# An antibody Fv against a BadM/Rrf2 regulator

A lysine in a target loop, touched by both antibody chains, is the most distinctive residue of this site. The target is a BadM/Rrf2 family transcriptional regulator from Commensalibacter. All structures and binding effects here are predictions and may be mistaken.

Target: MILRQDRAIIAILIVTDIAFYSSRNNTVSAADISTRTNLPKRSIEPLLQLLSKASILESTRGPHGGYHLGKPKRLITIANIIQAISVQEKEKYTEILSPLYQQVVKPFWEETDHKILKDTSKITLQDLIKNAEEKGMKRPRPNPIYFTI

Starting design: VH: EVQLQESGPSLVKPSQTLSLTCSVTGDSITTGLSSWIRKFPGNKLEYMGYIWLLDTISYHPSLKSRISITRDTSKNQYYLQLNSVTTEDTATYYCARGTLQYWGQGTSVTVSS VL: DIVLTQSPATLSVTPGDSVSLSCRASQSVDNRLHWYQQKSHESPRLLIKYISNLFSGIPSRFSGSGSGTDFTLSINSVETEDFGMYFCQQNNADPSTFGGGTKLEIK

Here is the predicted structure of the unmutated complex.
Amino acid sequence: MILRQDRAIIAILIVTDIAFYSSRNNTVSAADISTRTNLPKRSIEPLLQLLSKASILESTRGPHGGYHLGKPKRLITIANIIQAISVQEKEKYTEILSPLYQQVVKPFWEETDHKILKDTSKITLQDLIKNAEEKGMKRPRPNPIYFTI
Amino acid sequence: EVQLQESGPSLVKPSQTLSLTCSVTGDSITTGLSSWIRKFPGNKLEYMGYIWLLDTISYHPSLKSRISITRDTSKNQYYLQLNSVTTEDTATYYCARGTLQYWGQGTSVTVSS
Amino acid sequence: DIVLTQSPATLSVTPGDSVSLSCRASQSVDNRLHWYQQKSHESPRLLIKYISNLFSGIPSRFSGSGSGTDFTLSINSVETEDFGMYFCQQNNADPSTFGGGTKLEIK
Repeated sequence: MILRQDRAIIAILIVTDIAFYSSRNNTVSAADISTRTNLPKRSIEPLLQLLSKASILESTRGPHGGYHLGKPKRLITIANIIQAISVQEKEKYTEILSPLYQQVVKPFWEETDHKILKDTSKITLQDLIKNAEEKGMKRPRPNPIYFTI
Repeated sequence: EVQLQESGPSLVKPSQTLSLTCSVTGDSITTGLSSWIRKFPGNKLEYMGYIWLLDTISYHPSLKSRISITRDTSKNQYYLQLNSVTTEDTATYYCARGTLQYWGQGTSVTVSS
Repeated sequence: DIVLTQSPATLSVTPGDSVSLSCRASQSVDNRLHWYQQKSHESPRLLIKYISNLFSGIPSRFSGSGSGTDFTLSINSVETEDFGMYFCQQNNADPSTFGGGTKLEIK
């Protein structure tokens, strides 16, 4: 469902940022994303919570808390991300009683929405990360773990 | 507080269909992962499958021909259907959600003539 | 399927002992390796996510370590409430799989 296209772009960016910059030993915070994108944290935090409820992201508590992917990036489609931030919105429009809406406008838009979800179901988060790497972007190296035993 | 509870028959005859319900309170099943896991006699766990966003399904390959996981978001319930059961399907069945931090109590199912 | 092999199958200890339980994966599971405890007549309980991240409400005597294919759950000073089954689980590849379990029992 793409009724909230402005949110979809930001949600895809947030998940891609987390996938690109997180590692085994570090997570990505809302502040990290805000600094890199110049988006206000108030725009980012509600989407992080929806994405976490959807199991696209998972949060870690503590002084180094933040977010990482809840599933491997090859198992997350762009359609999954769009749906995760759209789940709560679909009931808002069930009240419109116009026959023109119910019989013409609604079916037209639902068909368009379905095509977009179908196409984005073919694109994984891993595809976006590979595209970024092909364009010369380099993922940060993981922090080393040292143990004195 | 998120709670999960399995319900369904405790005894099923071979070749019949096992049908179980997971009722969820304290969270909406419209989002997140909804899973079925079973524990065989001898304490072996098997991840049977999940239903996710856009009704995305993943089934254990050994069960793919006879398993179905579905949901009804208006009832906040999701379901397991396992066709053509044998005595090897005797197990305790669990529903679980998310990254398996929420589990039902489990329901014991015996497949026997 | 990714096979998780847990060893030993049974570990008999006295309360106060420190123990380590092993989980070995047939191929890399990245960091997507998790640990569960199951006591008799109870549902599994999540202990540790992502190798070493202690889940909320779990005592600090539990810890996890490892990488790639070799993982360890450690219990520092076992308490009487810790006896039961311990399972590792991977969700890096579908199907998700569990190890065969280690039974921790009183000596």

That lysine is K71. Numbering is sequential along each chain, and residues without a chain name belong to the target. Each trial modifies the template, the best design so far.

## Around K71 and E58

Trial 1 makes heavy-chain replacements Y to K at position 50 and L to T at 53, with light-chain N to Q at 31 and R to E at 32. The tyrosine hydrogen-bonds to K71, the leucine lies against A54, I56, N80 and A84, the asparagine touches R24, and the arginine bonds to the L69–K71 backbone. The variant ranks far worse. No reliable pose emerges; placing a lysine beside K71 and shrinking a hydrophobic side chain may both hurt.

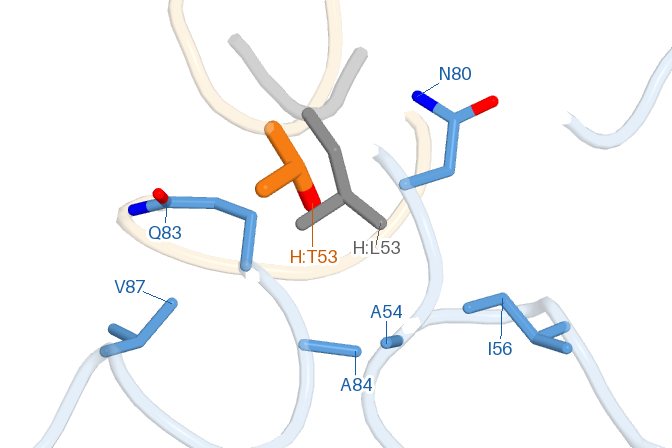
Heavy-chain L to T at position 53, overlaid on the template pose, with the old side chain gray, the new orange, and target residues including A54, I56 and A84 blue. Dashes in these pictures mark polar contacts in a single prediction; some don't hold up in repeat predictions, and the text doesn't count them.

Trial 2 tries heavy-chain Y to L at position 50 and W to L at 52, plus light-chain N to L at 31 and Y to L at 50. The tryptophan bonds to the A54 backbone and covers I56, K71 and N80; the others meet K71, R24, E58 and H68. This ranks far worse, with no dependable pose. Leucine cannot make the aromatic residues' hydrogen bonds, a likely cost.

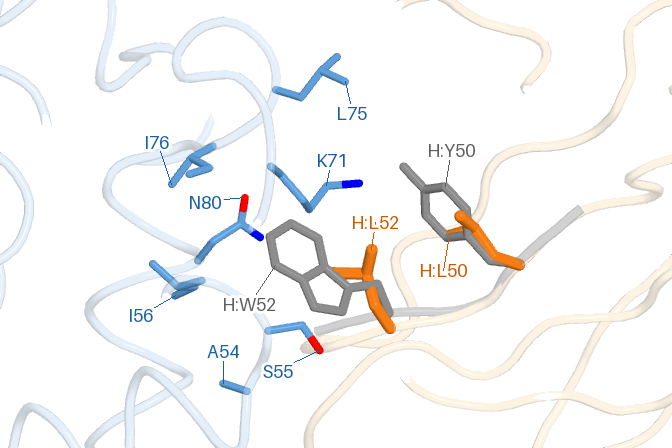
Heavy-chain W to L at position 52 and Y to L at 50, overlaid on the template pose near A54, I56 and K71.

Trial 3 changes heavy-chain L to I at position 33, D to T at 55 and T to R at 99. The leucine touches S55, the aspartate has no steady partner, and the threonine hydrogen-bonds to E58. The result ranks far better and becomes the template.

The arginine forms a salt bridge with E58 and bonds to the S55 and G70 backbone, while the isoleucine adds contact with K71. Heavy-chain T55 and heavy-chain T56 hydrogen-bond to Q83 and N80, respectively. Better polar pairing probably helps, though no replacement can take sole credit.

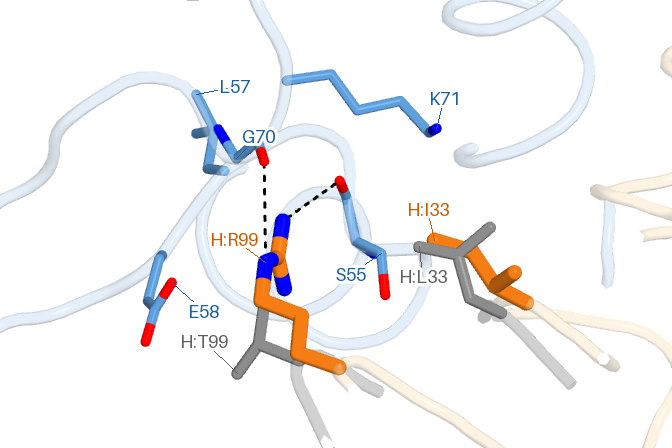
Heavy-chain T to R at position 99 and L to I at 33, with S55, E58, G70 and K71.

## R74 and the heavy-chain loops

Trial 4 combines heavy-chain T to I at position 31 with light-chain N to D at 92 and A to S at 93. The threonine rests on K53, the asparagine's backbone bonds to R74, and the alanine grazes R74. The design ranks worse. The isoleucine adds A54, while R74 gains a salt bridge from the aspartate and a hydrogen bond from the serine, so the contacts do not explain the drop.

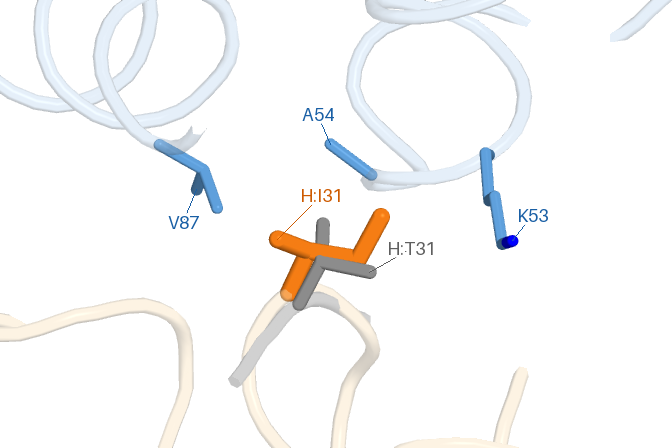
Heavy-chain T to I at position 31, beside K53, A54 and V87.

In trial 5, heavy-chain T to I at position 56 and R to K at 99 join light-chain N to D at 92 and A to I at 93. The heavy-chain pair engages N80, S55, E58 and G70; the light-chain pair meets R74. It ranks far worse and cannot be placed confidently. Losing the hydroxyl that bonds to N80 may contribute.

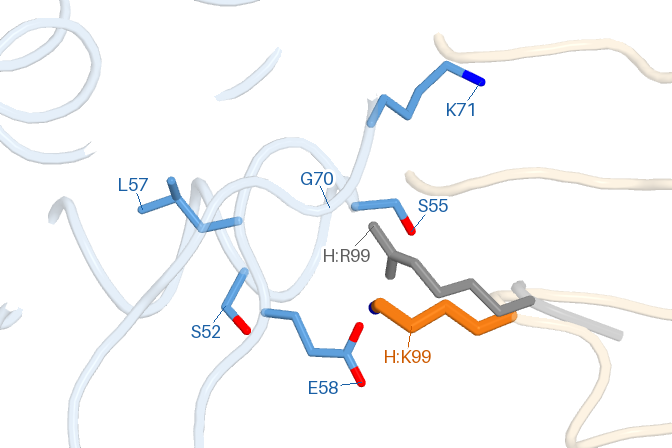
Heavy-chain R to K at position 99, near S55, E58 and G70.

Trial 6 makes heavy-chain G to E at position 32, L to H at 53 and L to I at 54, with light-chain D to N at 30. The glycine skims K53–S55, the leucines together cover A54, N80, Q83 and A84, and the aspartate pairs with R24. This set ranks far worse. Its pose is uncertain, but crowding at the glycine site and a lost charge pair are plausible causes.

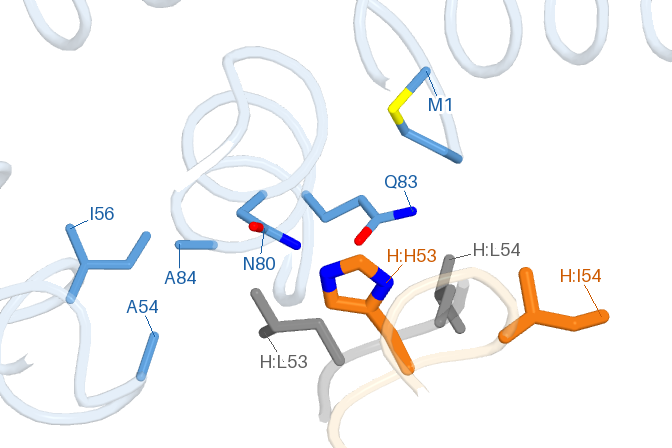
Heavy-chain L to H at position 53 and L to I at 54, overlaid on the template pose near N80, Q83 and A84.

Trial 7 brings heavy-chain R to H at position 99 and light-chain R to A at 32, N to H at 92 and A to F at 93. The heavy-chain arginine holds S55, E58 and G70, the light-chain arginine holds L69–P72, and the others meet R74. The ranking is about the same, so the template stays.

Heavy-chain H99 keeps the backbone bonds without the salt bridge, light-chain A32 loses steady contact, and light-chain F93 leans on R74. Either those arginine contacts matter little or the new packing offsets their loss.

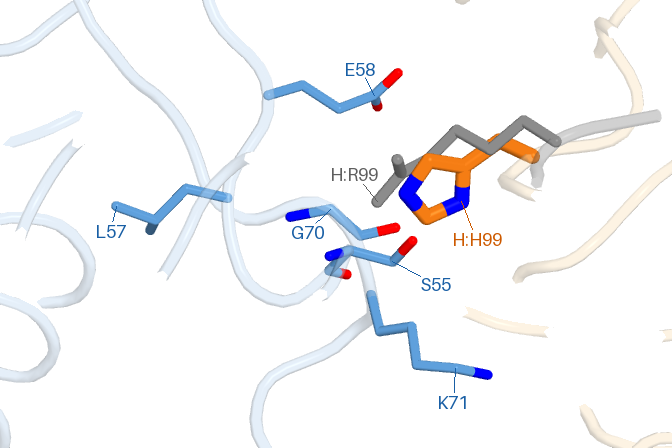
Heavy-chain R to H at position 99, with S55, E58 and G70.

## The R24 and H68 edge

Trial 8 changes light-chain N to F at position 31, I to T at 51, N to Q at 53 and N to D at 92. The first brushes R24, the middle two lack steady contacts, and the last bonds to R74 through its backbone. The variant ranks better, and all four replacements carry forward.

The phenylalanine lies against R24 and H68, the glutamine hydrogen-bonds to H68, and the aspartate adds a salt bridge to R74. Heavy-chain D27 also pairs with K53, while heavy-chain R99 releases S55. Broader light-chain coverage probably helps; the same aspartate appears in trials 4 and 5, so it guarantees no gain.

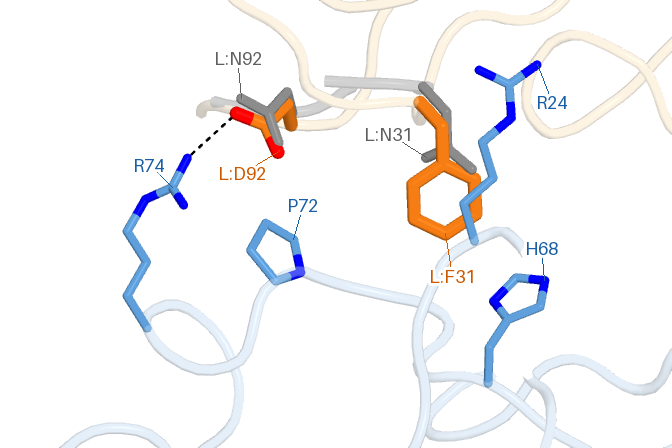
Light-chain N to D at position 92 and N to F at 31, with R24, H68 and R74.

Trial 9 pairs heavy-chain L to F at position 54 with light-chain Y to P at 50, S to N at 52 and S to D at 56. The tyrosine contacts E58, H68 and G70; the others only graze Q83, R24 and R61. It ranks worse. Proline hardly reaches E58, and neighbouring contacts with H68 vanish, apparently outweighing the aspartate's new salt bridge to R61.

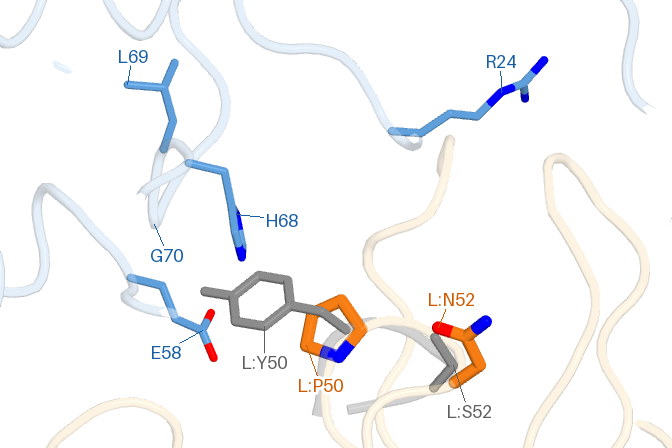
Light-chain Y to P at position 50 and S to N at 52, near R24, E58 and H68.

## The P72 loop and nearby helices

Trial 10 tests heavy-chain I to T at position 33 and L to Y at 54, with light-chain R to S at 32. The isoleucine sits against S55 and K71, the leucine brushes Q83, and the arginine holds P72 and the K71 backbone. The combination ranks far worse and has no trustworthy pose. Smaller polar side chains may leave K71 poorly covered.

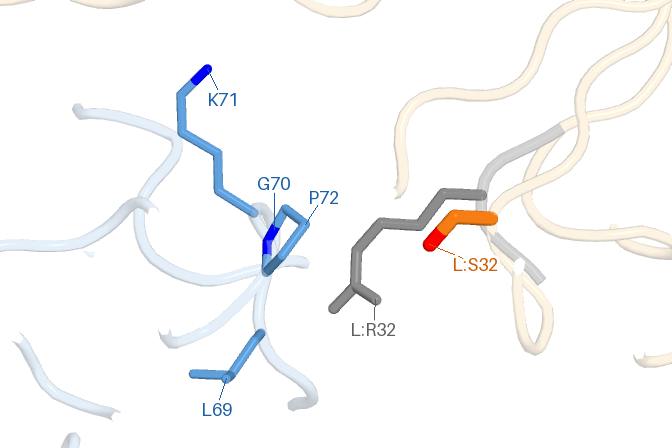
Light-chain R to S at position 32, beside L69–P72.

Trial 11 makes heavy-chain L to V at position 53 and light-chain F to H at 31, F to V at 55 and D to T at 92. In order, these touch the patch around A84, the R24–H68 edge, R61 faintly, and R74. Far worse is how it ranks. With the pose unresolved, reduced packing and a lost salt bridge are only possible explanations.

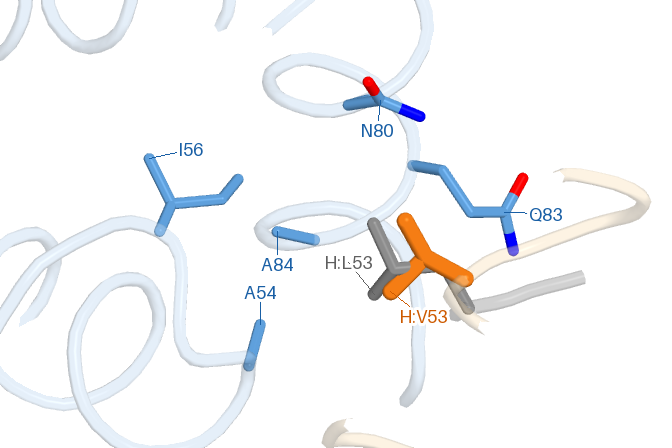
Heavy-chain L to V at position 53, near A54, N80, Q83 and A84.

Trial 12 introduces light-chain R to I at position 32, S to F at 52, S to I at 56 and D to F at 92. The arginine meets K71 and P72, the serines skim R24 and R61, and the aspartate pairs with R74. The design ranks far worse, without a convincing pose. So many hydrophobic replacements may suit this charged surface poorly.

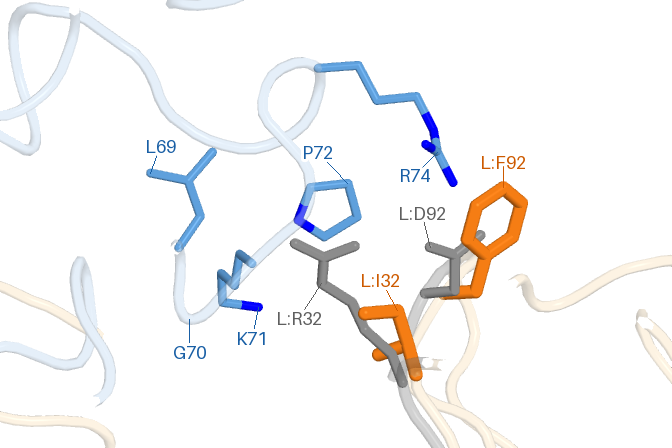
Light-chain D to F at position 92 and R to I at 32, overlaid on the template pose near K71, P72 and R74.

Trial 13 combines heavy-chain T to A at position 30 with light-chain R to F at 32, N to S at 91 and D to E at 94. The arginine holds P72 and the K71 backbone; the others lightly touch V87, G70–P72 and L75. This ranks better and becomes the template.

The phenylalanine rests on K71 and P72, and the longer glutamate reaches L75. An aromatic face plausibly suits the proline ring and lysine's hydrocarbon stem, though its effect is not isolated.

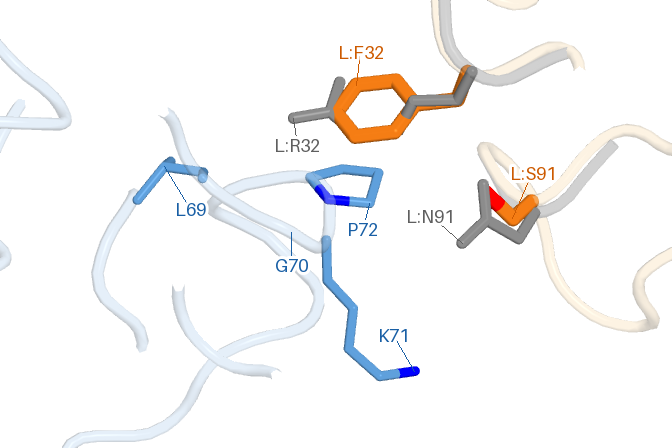
Light-chain R to F at position 32 and N to S at 91, with G70, K71 and P72.

Trial 14 tries heavy-chain T to V at position 31 and I to P at 33, plus light-chain F to L at 32 and D to L at 92. The heavy-chain pair touches K53, V87, S55 and K71; the light-chain pair touches K71, P72 and R74. It ranks far worse and yields no reliable pose. Proline may distort its loop, and leucine cannot replace the salt bridge.

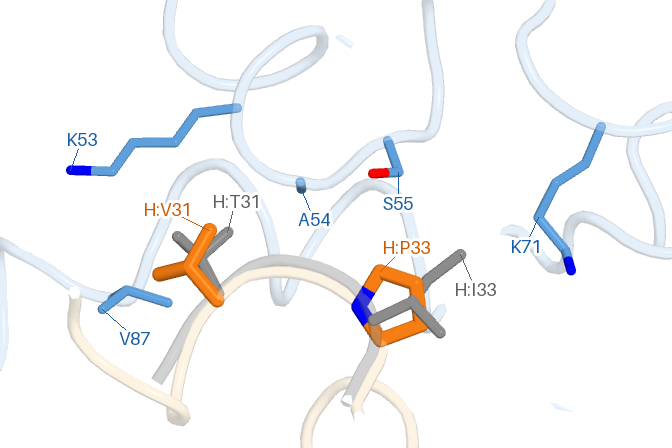
Heavy-chain T to V at position 31 and I to P at 33, near K53, S55, K71 and V87.

## Contacts with A54, E58 and H68

Trial 15 makes heavy-chain W to F at position 52 and T to P at 56, with light-chain Y to S at 50. These hydrogen-bond to the A54 backbone, N80 and the G70 backbone, respectively. The variant ranks far worse. Phenylalanine preserves the tryptophan's packing, but none of the new residues keeps its predecessor's hydrogen bond, and serine scarcely reaches H68. Together, these losses probably explain the fall.

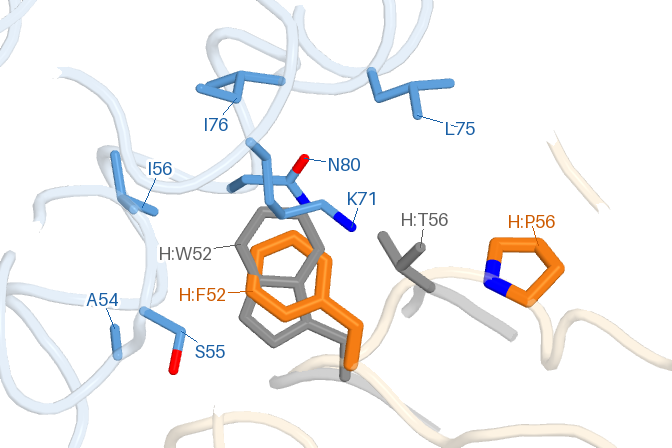
Heavy-chain W to F at position 52 and T to P at 56, with A54, I56, K71 and N80.

Trial 16 changes light-chain F to L at position 31, K to N at 49, S to G at 52 and D to P at 92. The phenylalanine covers R24 and H68, the lysine pairs with E58, the serine has no steady partner, and the aspartate pairs with R74. The result ranks far worse. Leucine misses H68 and the replaced charges lose their salt bridges, likely costing more than heavy-chain R99 recovers by pairing with E58.

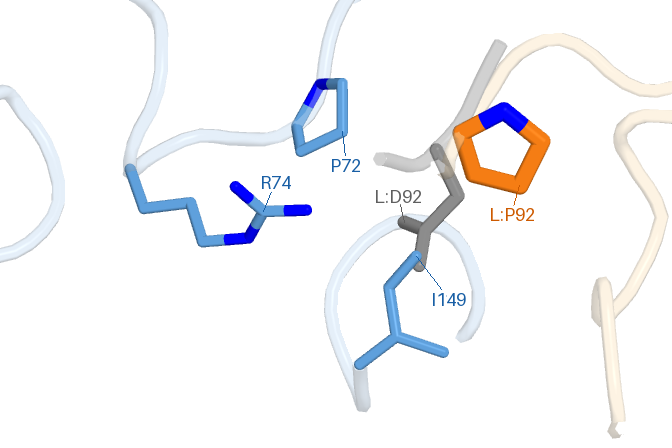
Light-chain D to P at position 92, beside P72 and R74.

## The whole interface

The best design carries the replacements of trials 3, 8 and 13. It ranks far better than the start, and its interface is predicted with confidence.

Final design: VH: EVQLQESGPSLVKPSQTLSLTCSVTGDSIATGISSWIRKFPGNKLEYMGYIWLLTTISYHPSLKSRISITRDTSKNQYYLQLNSVTTEDTATYYCARGRLQYWGQGTSVTVSS VL: DIVLTQSPATLSVTPGDSVSLSCRASQSVDFFLHWYQQKSHESPRLLIKYTSQLFSGIPSRFSGSGSGTDFTLSINSVETEDFGMYFCQQSDAEPSTFGGGTKLEIK

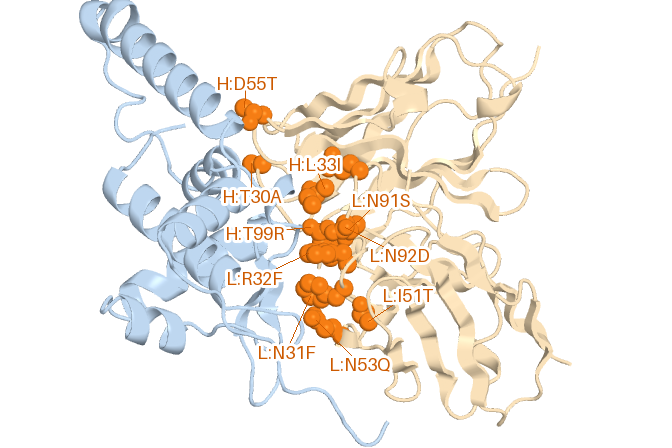
The final complex, with the target pale blue, the binder pale orange, and side chains that differ from the start as orange spheres.

Around K71, the predictions favor aromatic and hydrophobic cover: heavy-chain Y50 and heavy-chain W52, which also supply hydrogen bonds, alongside heavy-chain I33 and light-chain F32. Along N80–A84, they favor leucine at heavy-chain 53 and small hydroxyl side chains at heavy-chain 55 and 56. Arginine at heavy-chain 99 arrives with the largest gain, but its contacts come and go, and histidine appears tolerable in one combination.

Near H68, they favor aromatic rings at light-chain 31 and 50, with a hydrogen-bonding glutamine at light-chain 53. Matched charges complete the surface, with light-chain K49 facing E58 and light-chain D92 facing R74.

The predictions disfavor shrinking the central packing residues, putting proline into contacting positions, and removing those light-chain charges. An extra salt bridge does not ensure better predicted binding. Because every trial changes several residues, these preferences are inferred from combinations.